Point mutations in a minibinder against a bacterial HPr family phosphocarrier protein

The starting design is a 64-residue helical minibinder that rests its first and third helices against the target, a bacterial HPr family phosphocarrier protein. All structures and binding effects are computed rather than measured, and may be mistaken.

Target sequence: MKAKGQFTIKNELGLHFRAAAMVVRTLADFRAKVSISNGSTVADARSVLDLMTLAAAPGTKVTVEAEGDDAREAVEALGALIDRNFAE

Starting binder sequence: SPERKLIKQMVEAAKRYKEKGFSRDRLIEALEEIIANNPNVSPKLIREAHEVLALMREQAKAQQ

Predicted starting complex, target first:
């Protein structure tokens, strides 16, 4: 099963430290393979190093793609996290 | 701002790690030095930077 969503990074400091850690922590509840893309770079959403190097600044539109039995739920969970500015 | 400076320096180091093929241990050591060299950053962001380093160490161990 595949799922995909597009979301805009709005938090002031972008997709960095705590935001990256929250992405990894959120995905611990899911089994799907998940990637986040900024259009030129694709990051493994389970890798904090990949997420840091993605460098998604405020205003960046990212694409979340997932594959697995819970792919849609994983995309929805990350979308909610992003839309809530990583609980900031 | 001191916060943006810290973030920029850490992101640039991580990108160089991937580009140049440094070891994971060498990258973590460089990131620790960057944090130490940015003392005027808010305590909250410093704590968050250390949390991401701890996660990075944990993920490196899982790959052994």
């Amino acid at each position: 099963m595949k799922a995909k969503g597009q979301f805009t990074i709005k938090n002031e400091l972008g997709l960095h430290f705590r935001a990256a850690a929250m992405v990894v922590r959120t995905l611990a509840d899911f089994r799907a393979k998940v990637s986040i893309s900024n259009g030129s770079t694709v990051a493994d959403a389970r890798s904090v190093l990949d997420l840091m190097t993605l460098a998604a600044a405020p205003g960046t539109k990212v694409t979340v793609e997932a594959e697995g039995d819970d792919a849609r739920e994983a995309v929805e969970a990350l979308g909610a996290l992003i839309d809530r500015n990583f609980a900031e | 701002s001191p916060e943006r400076k810290l973030i920029k320096q850490m992101v640039e180091a991580a990108k160089r790690y991937k580009e140049k093929g440094f070891s994971r241990d060498r990258l973590i050591e460089a990131l620790e030095e960057i944090i130490a060299n940015n003392p005027n950053v808010s305590p909250k962001l410093i704590r968050e930077a250390h949390e991401v380093l701890a996660l990075m160490r944990e993920q490196a161990k899982a790959q052994q």

Binder Leu6, Ile7, Met10, Leu45, Ala49 and Val52 surround target Phe17, while binder Val52, Leu55, Met56 and Gln59 meet target Val48. Salt bridges join binder Arg4, Glu48 and Lys18 to target Glu12, Arg18 and Asp50, respectively. Each variant is made from and compared with the template, the best design up to that point, which is initially the starting design.

(1) Leu45Val shortens a side chain in binder helix 3 that lies against target Leu13 and Phe17. Bottom line on Leu45Val: predicted binding is essentially unaffected. Valine reaches both residues as well, which probably explains why the smaller hydrophobic group suffices. The template is unchanged.

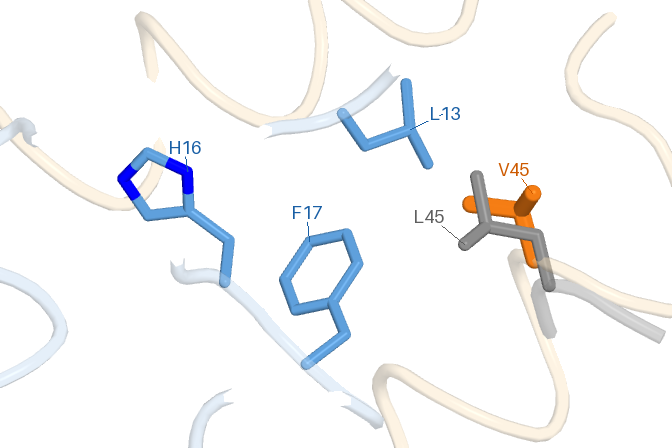
Leu45Val beside target Leu13, His16 and Phe17, with the old side chain in gray, the new one in orange and target residues in blue. The close-ups each come from a single predicted structure, whose polar contacts are dashed; the text goes by what most predictions agree on, which may be fewer bonds.

(2) Met10Ile alters a helix 1 residue in contact with target Phe17 and Met52. With Met10Ile, the modelled association with the target seems to deteriorate. Isoleucine keeps both partners, but binder Val52 loses touch with target Val48. Branching next to the backbone may fit this crowded site less well than a flexible methionine does. Met10 is retained.

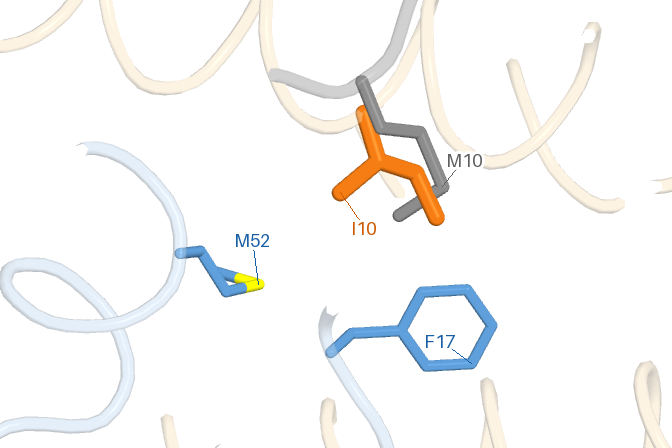
Met10Ile beside target Phe17 and Met52.

(3) Ala14Lys places a long, charged side chain in helix 1, where alanine only grazes target Leu49 and Thr53. If Ala14Lys is introduced, the predicted verdict for binding is severe impairment. The lysine meets Leu49 and forms a salt bridge with target Asp50, but binder Lys18 loses its own bridge to Asp50. Binder Lys15 and Tyr17 also part from Thr53 and Leu49, respectively, although binder Val11 gains Thr53. The added bulk probably displaces this stretch of helix, and Ala14 stays.

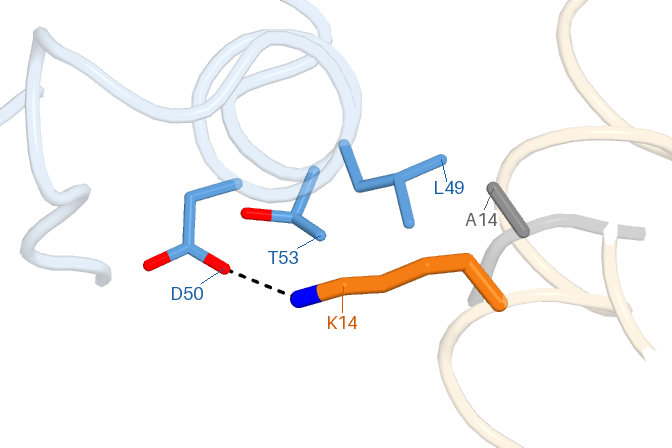
Ala14Lys beside target Leu49, Asp50 and Thr53.

(4) Val11Ser puts a small polar residue in helix 1, where valine has only marginal contact with target Met52 and Ala55. Val11Ser is predicted to render the binder more potent at binding the target. Serine itself merely brushes target His16, but the interface shifts around it. Binder Ala14 gains target Met52, Tyr17 gains Thr53, and Arg24 gains Leu49. Meanwhile, binder Met10 leaves Met52, Lys15 leaves Thr53, and the salt bridge from Lys18 to Asp50 disappears. Removing the branched side chain plausibly lets helix 1 settle more favorably. This variant becomes the template.

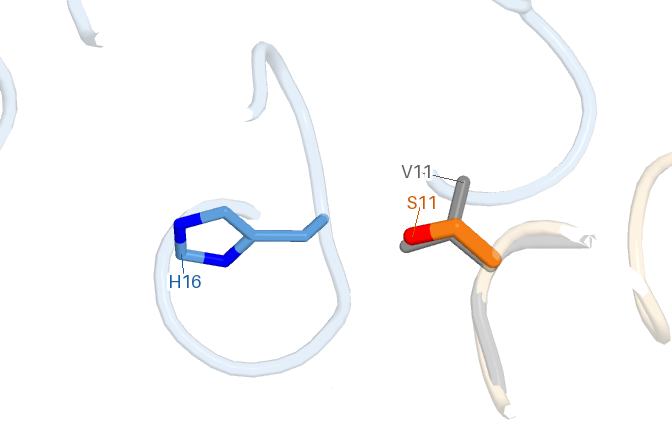
Val11Ser near target His16, with the old binder superimposed on the new pose.

(5) Leu27Ile changes the branching of a helix 2 residue that lies just within reach of target Leu49. Bottom line on Leu27Ile: poorer predicted binding. Isoleucine makes firmer contact with Leu49, binder Lys18 joins it there, Lys15 regains Thr53, and Ser11 forms a hydrogen bond to the backbone of target Met52. However, binder Tyr17 loses target Leu49 and Thr53, and Leu45 loses target Arg18. These losses appear to outweigh the gains, and the mutation is dropped.

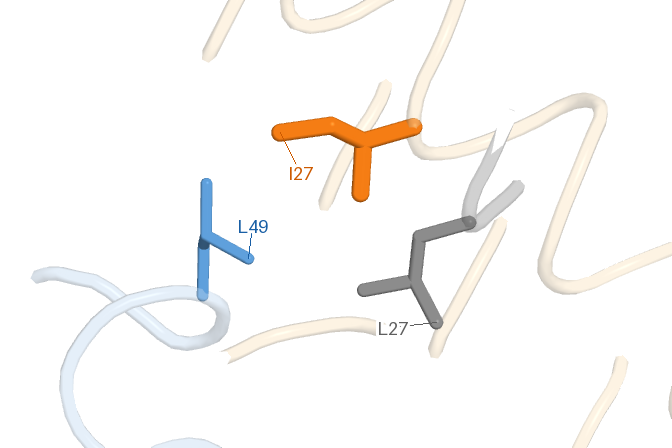
Leu27Ile beside target Leu49.

(6) Leu27Ser replaces the same leucine, at the edge of target Leu49, with a small polar residue. With Leu27Ser, the computed association seems to weaken. Serine hardly reaches Leu49, and the new contacts of binder Ser11 and Lys15 seen with isoleucine recur. Binder Lys18 trades target Thr53 for Asp50, and Tyr17 again loses Leu49 and Thr53. That shared loss suggests that leucine helps position Tyr17. Leu27 is kept.

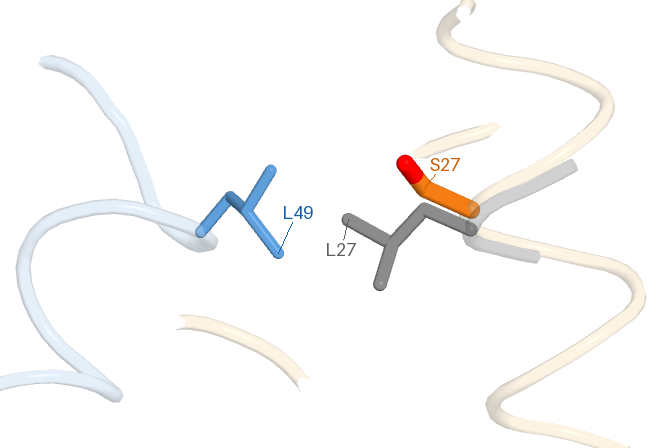
Leu27Ser near target Leu49, with the old binder superimposed on the new pose.

(7) Leu45Val is now made on the template carrying Ser11, in which the leucine touches target Phe17 and Arg18. If Leu45Val is introduced here, the expected verdict for binding is improvement. Valine keeps Arg18 and gives up Phe17, while binder Leu6 gains Phe17 and Ile7 gains Arg18. The shorter side chain may let helix 1 approach more closely. Because the same mutation is neutral in the starting design, its benefit appears to depend on Val11Ser. The template becomes Val11Ser + Leu45Val.

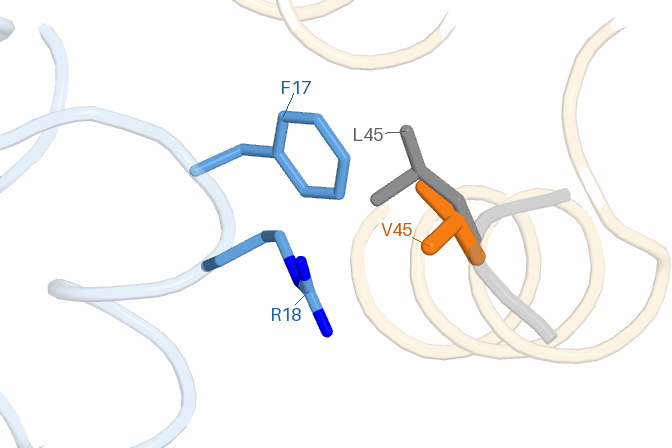
Leu45Val beside target Phe17 and Arg18.

(8) Leu27Ile is made on this new template, where the leucine still only skims target Leu49. Leu27Ile is predicted to render the binder less potent at binding the target. Isoleucine engages Leu49, and binder Lys18 gains a salt bridge to target Asp50 and a hydrogen bond to Thr53. Yet binder Ala14 loses target Met52, and Tyr17 once more loses Leu49 and Thr53. The new polar contacts apparently cannot compensate for the disturbed packing, so Leu27 remains.

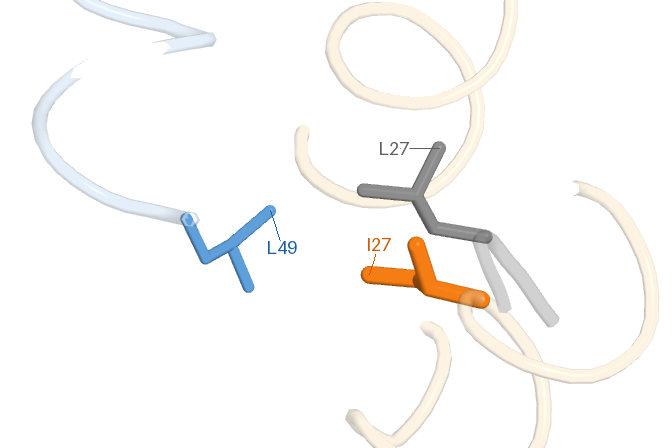
Leu27Ile in the Val11Ser + Leu45Val background, beside target Leu49.

(9) Asn37Gln lengthens an amide side chain in helix 2 that has no persistent contact with the target. Bottom line on Asn37Gln: no appreciable change in predicted binding. Glutamine finds no steady partner either, as might be expected of a conservative change away from the interface. It is not adopted.

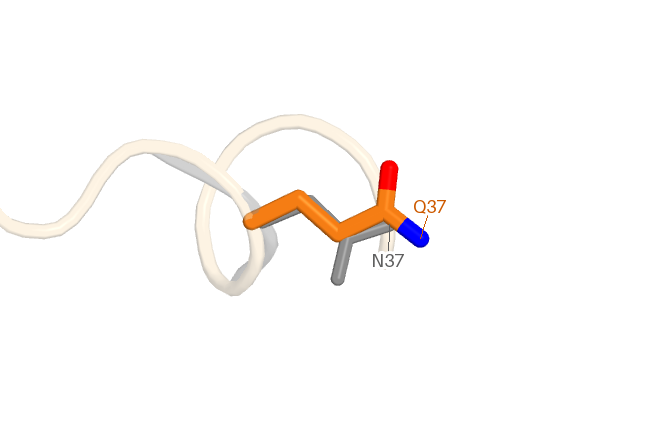
Asn37Gln, with no target residue near enough to be drawn.

(10) Lys15Asn removes a positive charge from helix 1, at a position with no lasting target contact in this template. With Lys15Asn, the modelled association seems to hold. Asparagine also stays clear of the target, suggesting that the charge contributes little here. The template stands.

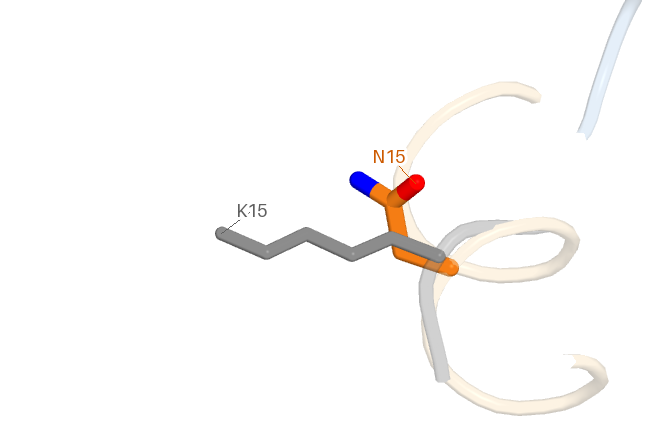
Lys15Asn, with no target residue within drawing range.

(11) Ala36Lys adds a long, charged side chain to helix 2, where alanine has no stable target partner. If Ala36Lys is introduced, the predicted verdict for binding is no real change. The lysine does not engage the target and presumably has room that it lacks at position 14. Ala36 is retained.

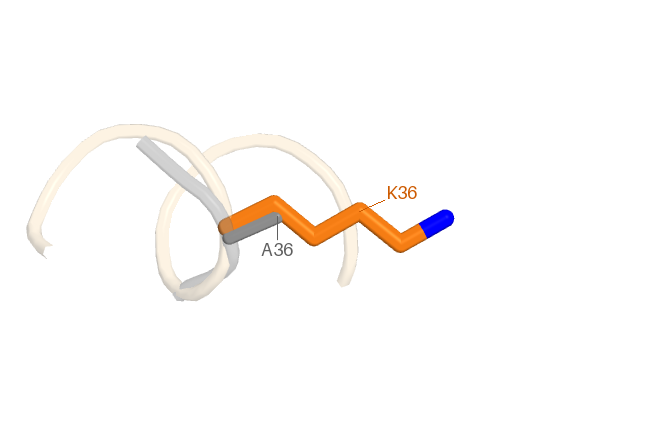
Ala36Lys, with no target residue close enough to appear.

(12) Lys8Arg exchanges one basic residue for another in helix 1, where the lysine leans against target Leu13. Lys8Arg is predicted to render the binder neither more nor less potent at binding the target. Arginine makes no steady contact, and binder Arg4 also lets go of Leu13, so these peripheral contacts appear dispensable. Lys8 stays.

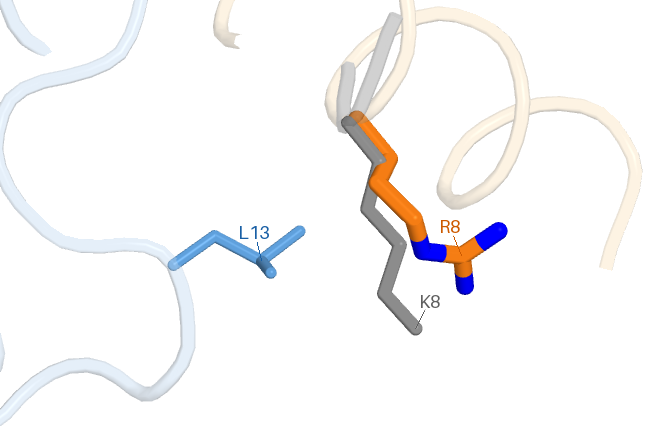
Lys8Arg near target Leu13.

(13) Arg4Thr replaces a helix 1 residue that lies along target Glu12 and Leu13 and forms a salt bridge with Glu12. Bottom line on Arg4Thr: binding is computed to be about the same. Threonine loses the bridge and only brushes Leu13, while binder Lys18 gains a hydrogen bond to target Thr41. The bridge may be worth little at the edge of the interface, or the new bond may offset its loss. The mutation is not carried forward.

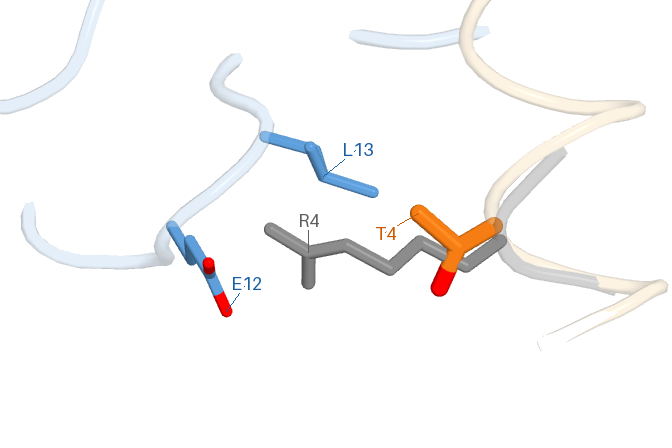
Arg4Thr near target Glu12 and Leu13.

(14) Met10Phe introduces an aromatic ring where methionine rests on target Phe17. With Met10Phe, the predicted association seems to be maintained. The ring keeps the Phe17 contact, although binder Leu55 and Met56 lose target Val48. Phenylalanine, like methionine, has reach and lacks the branch next to the backbone found in isoleucine, which may explain why it is tolerated. The template keeps Met10.

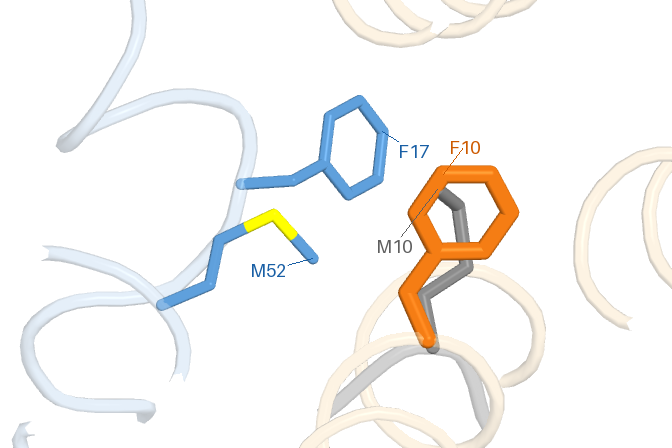
Met10Phe beside target Phe17 and Met52.

(15) Leu6Arg puts a charged side chain in helix 1, where leucine lies against target Phe17. If Leu6Arg is introduced, the predicted verdict for binding is drastic impairment. The variant cannot be placed reliably on the target, so no new contacts can be assigned. A charge probably disrupts the hydrophobic enclosure around Phe17, and Leu6 is kept.

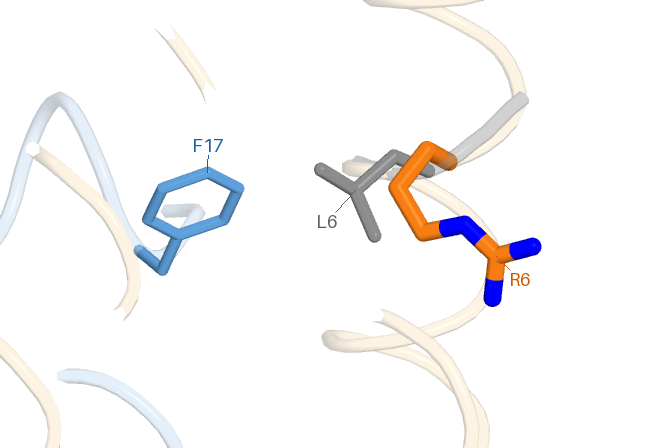
Leu6Arg near target Phe17, with the variant superimposed on the earlier design's pose.

(16) Val52Ala trims a helix 3 residue that also touches target Phe17. Val52Ala is predicted to render the binder far less potent at binding the target. Alanine still reaches Phe17 and binder Leu27 gains target Leu49, but binder Ile7 and Val45 both lose target Arg18. The missing methyl groups probably leave the center of the interface underfilled and let the binder shift. Val52 remains.

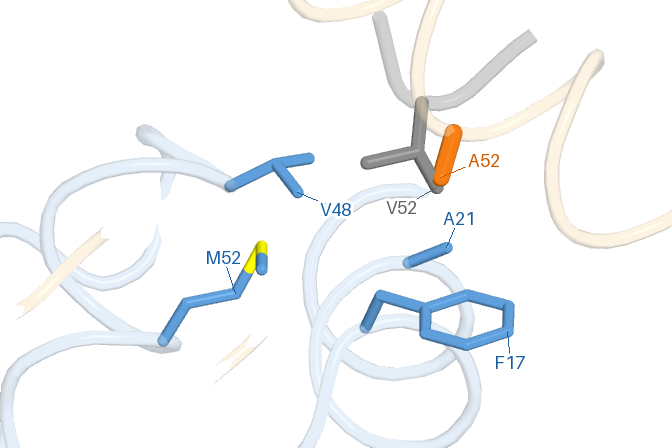
Val52Ala beside target Phe17, Ala21, Val48 and Met52.

The best design overall is Val11Ser + Leu45Val, which has a confidently modelled interface and is predicted to bind better than the starting design.

Final binder sequence: SPERKLIKQMSEAAKRYKEKGFSRDRLIEALEEIIANNPNVSPKVIREAHEVLALMREQAKAQQ

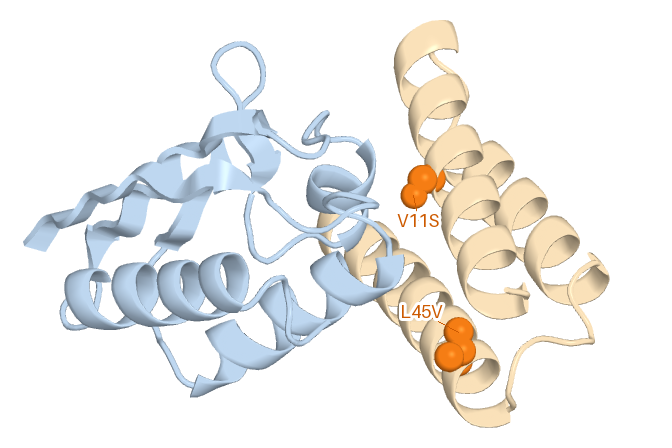
The final complex, with the target in pale blue, the binder in pale orange and the side chains that differ from the start as orange spheres.

The predictions favor a close hydrophobic fit around target Phe17, supplied by binder Leu6, Ile7, Met10, Ala49 and Val52. They support leucine at position 6, valine at 52, and methionine or phenylalanine at 10. Small residues are preferred nearby: alanine at 14, serine at 11 and, once that serine is present, valine at 45 against target Arg18.

Around target Leu49, the predictions favor leucine at binder position 27, apparently because it keeps binder Tyr17 against Leu49 and Thr53. Binder Leu55 and Met56 cover target Val48, Gln59 forms hydrogen bonds to the backbone of target Arg46 and Val48, and Glu48 pairs with target Arg18, although none of these binder residues is tested by mutation. Binder positions 4, 8, 15, 36 and 37 tolerate the changes tried.

The predictions argue against a charge at position 6, a long charged residue at 14, isoleucine at 10, isoleucine or serine at 27, and a smaller side chain at 52. They give no support to gaining a salt bridge with target Asp50 at the expense of the surrounding packing.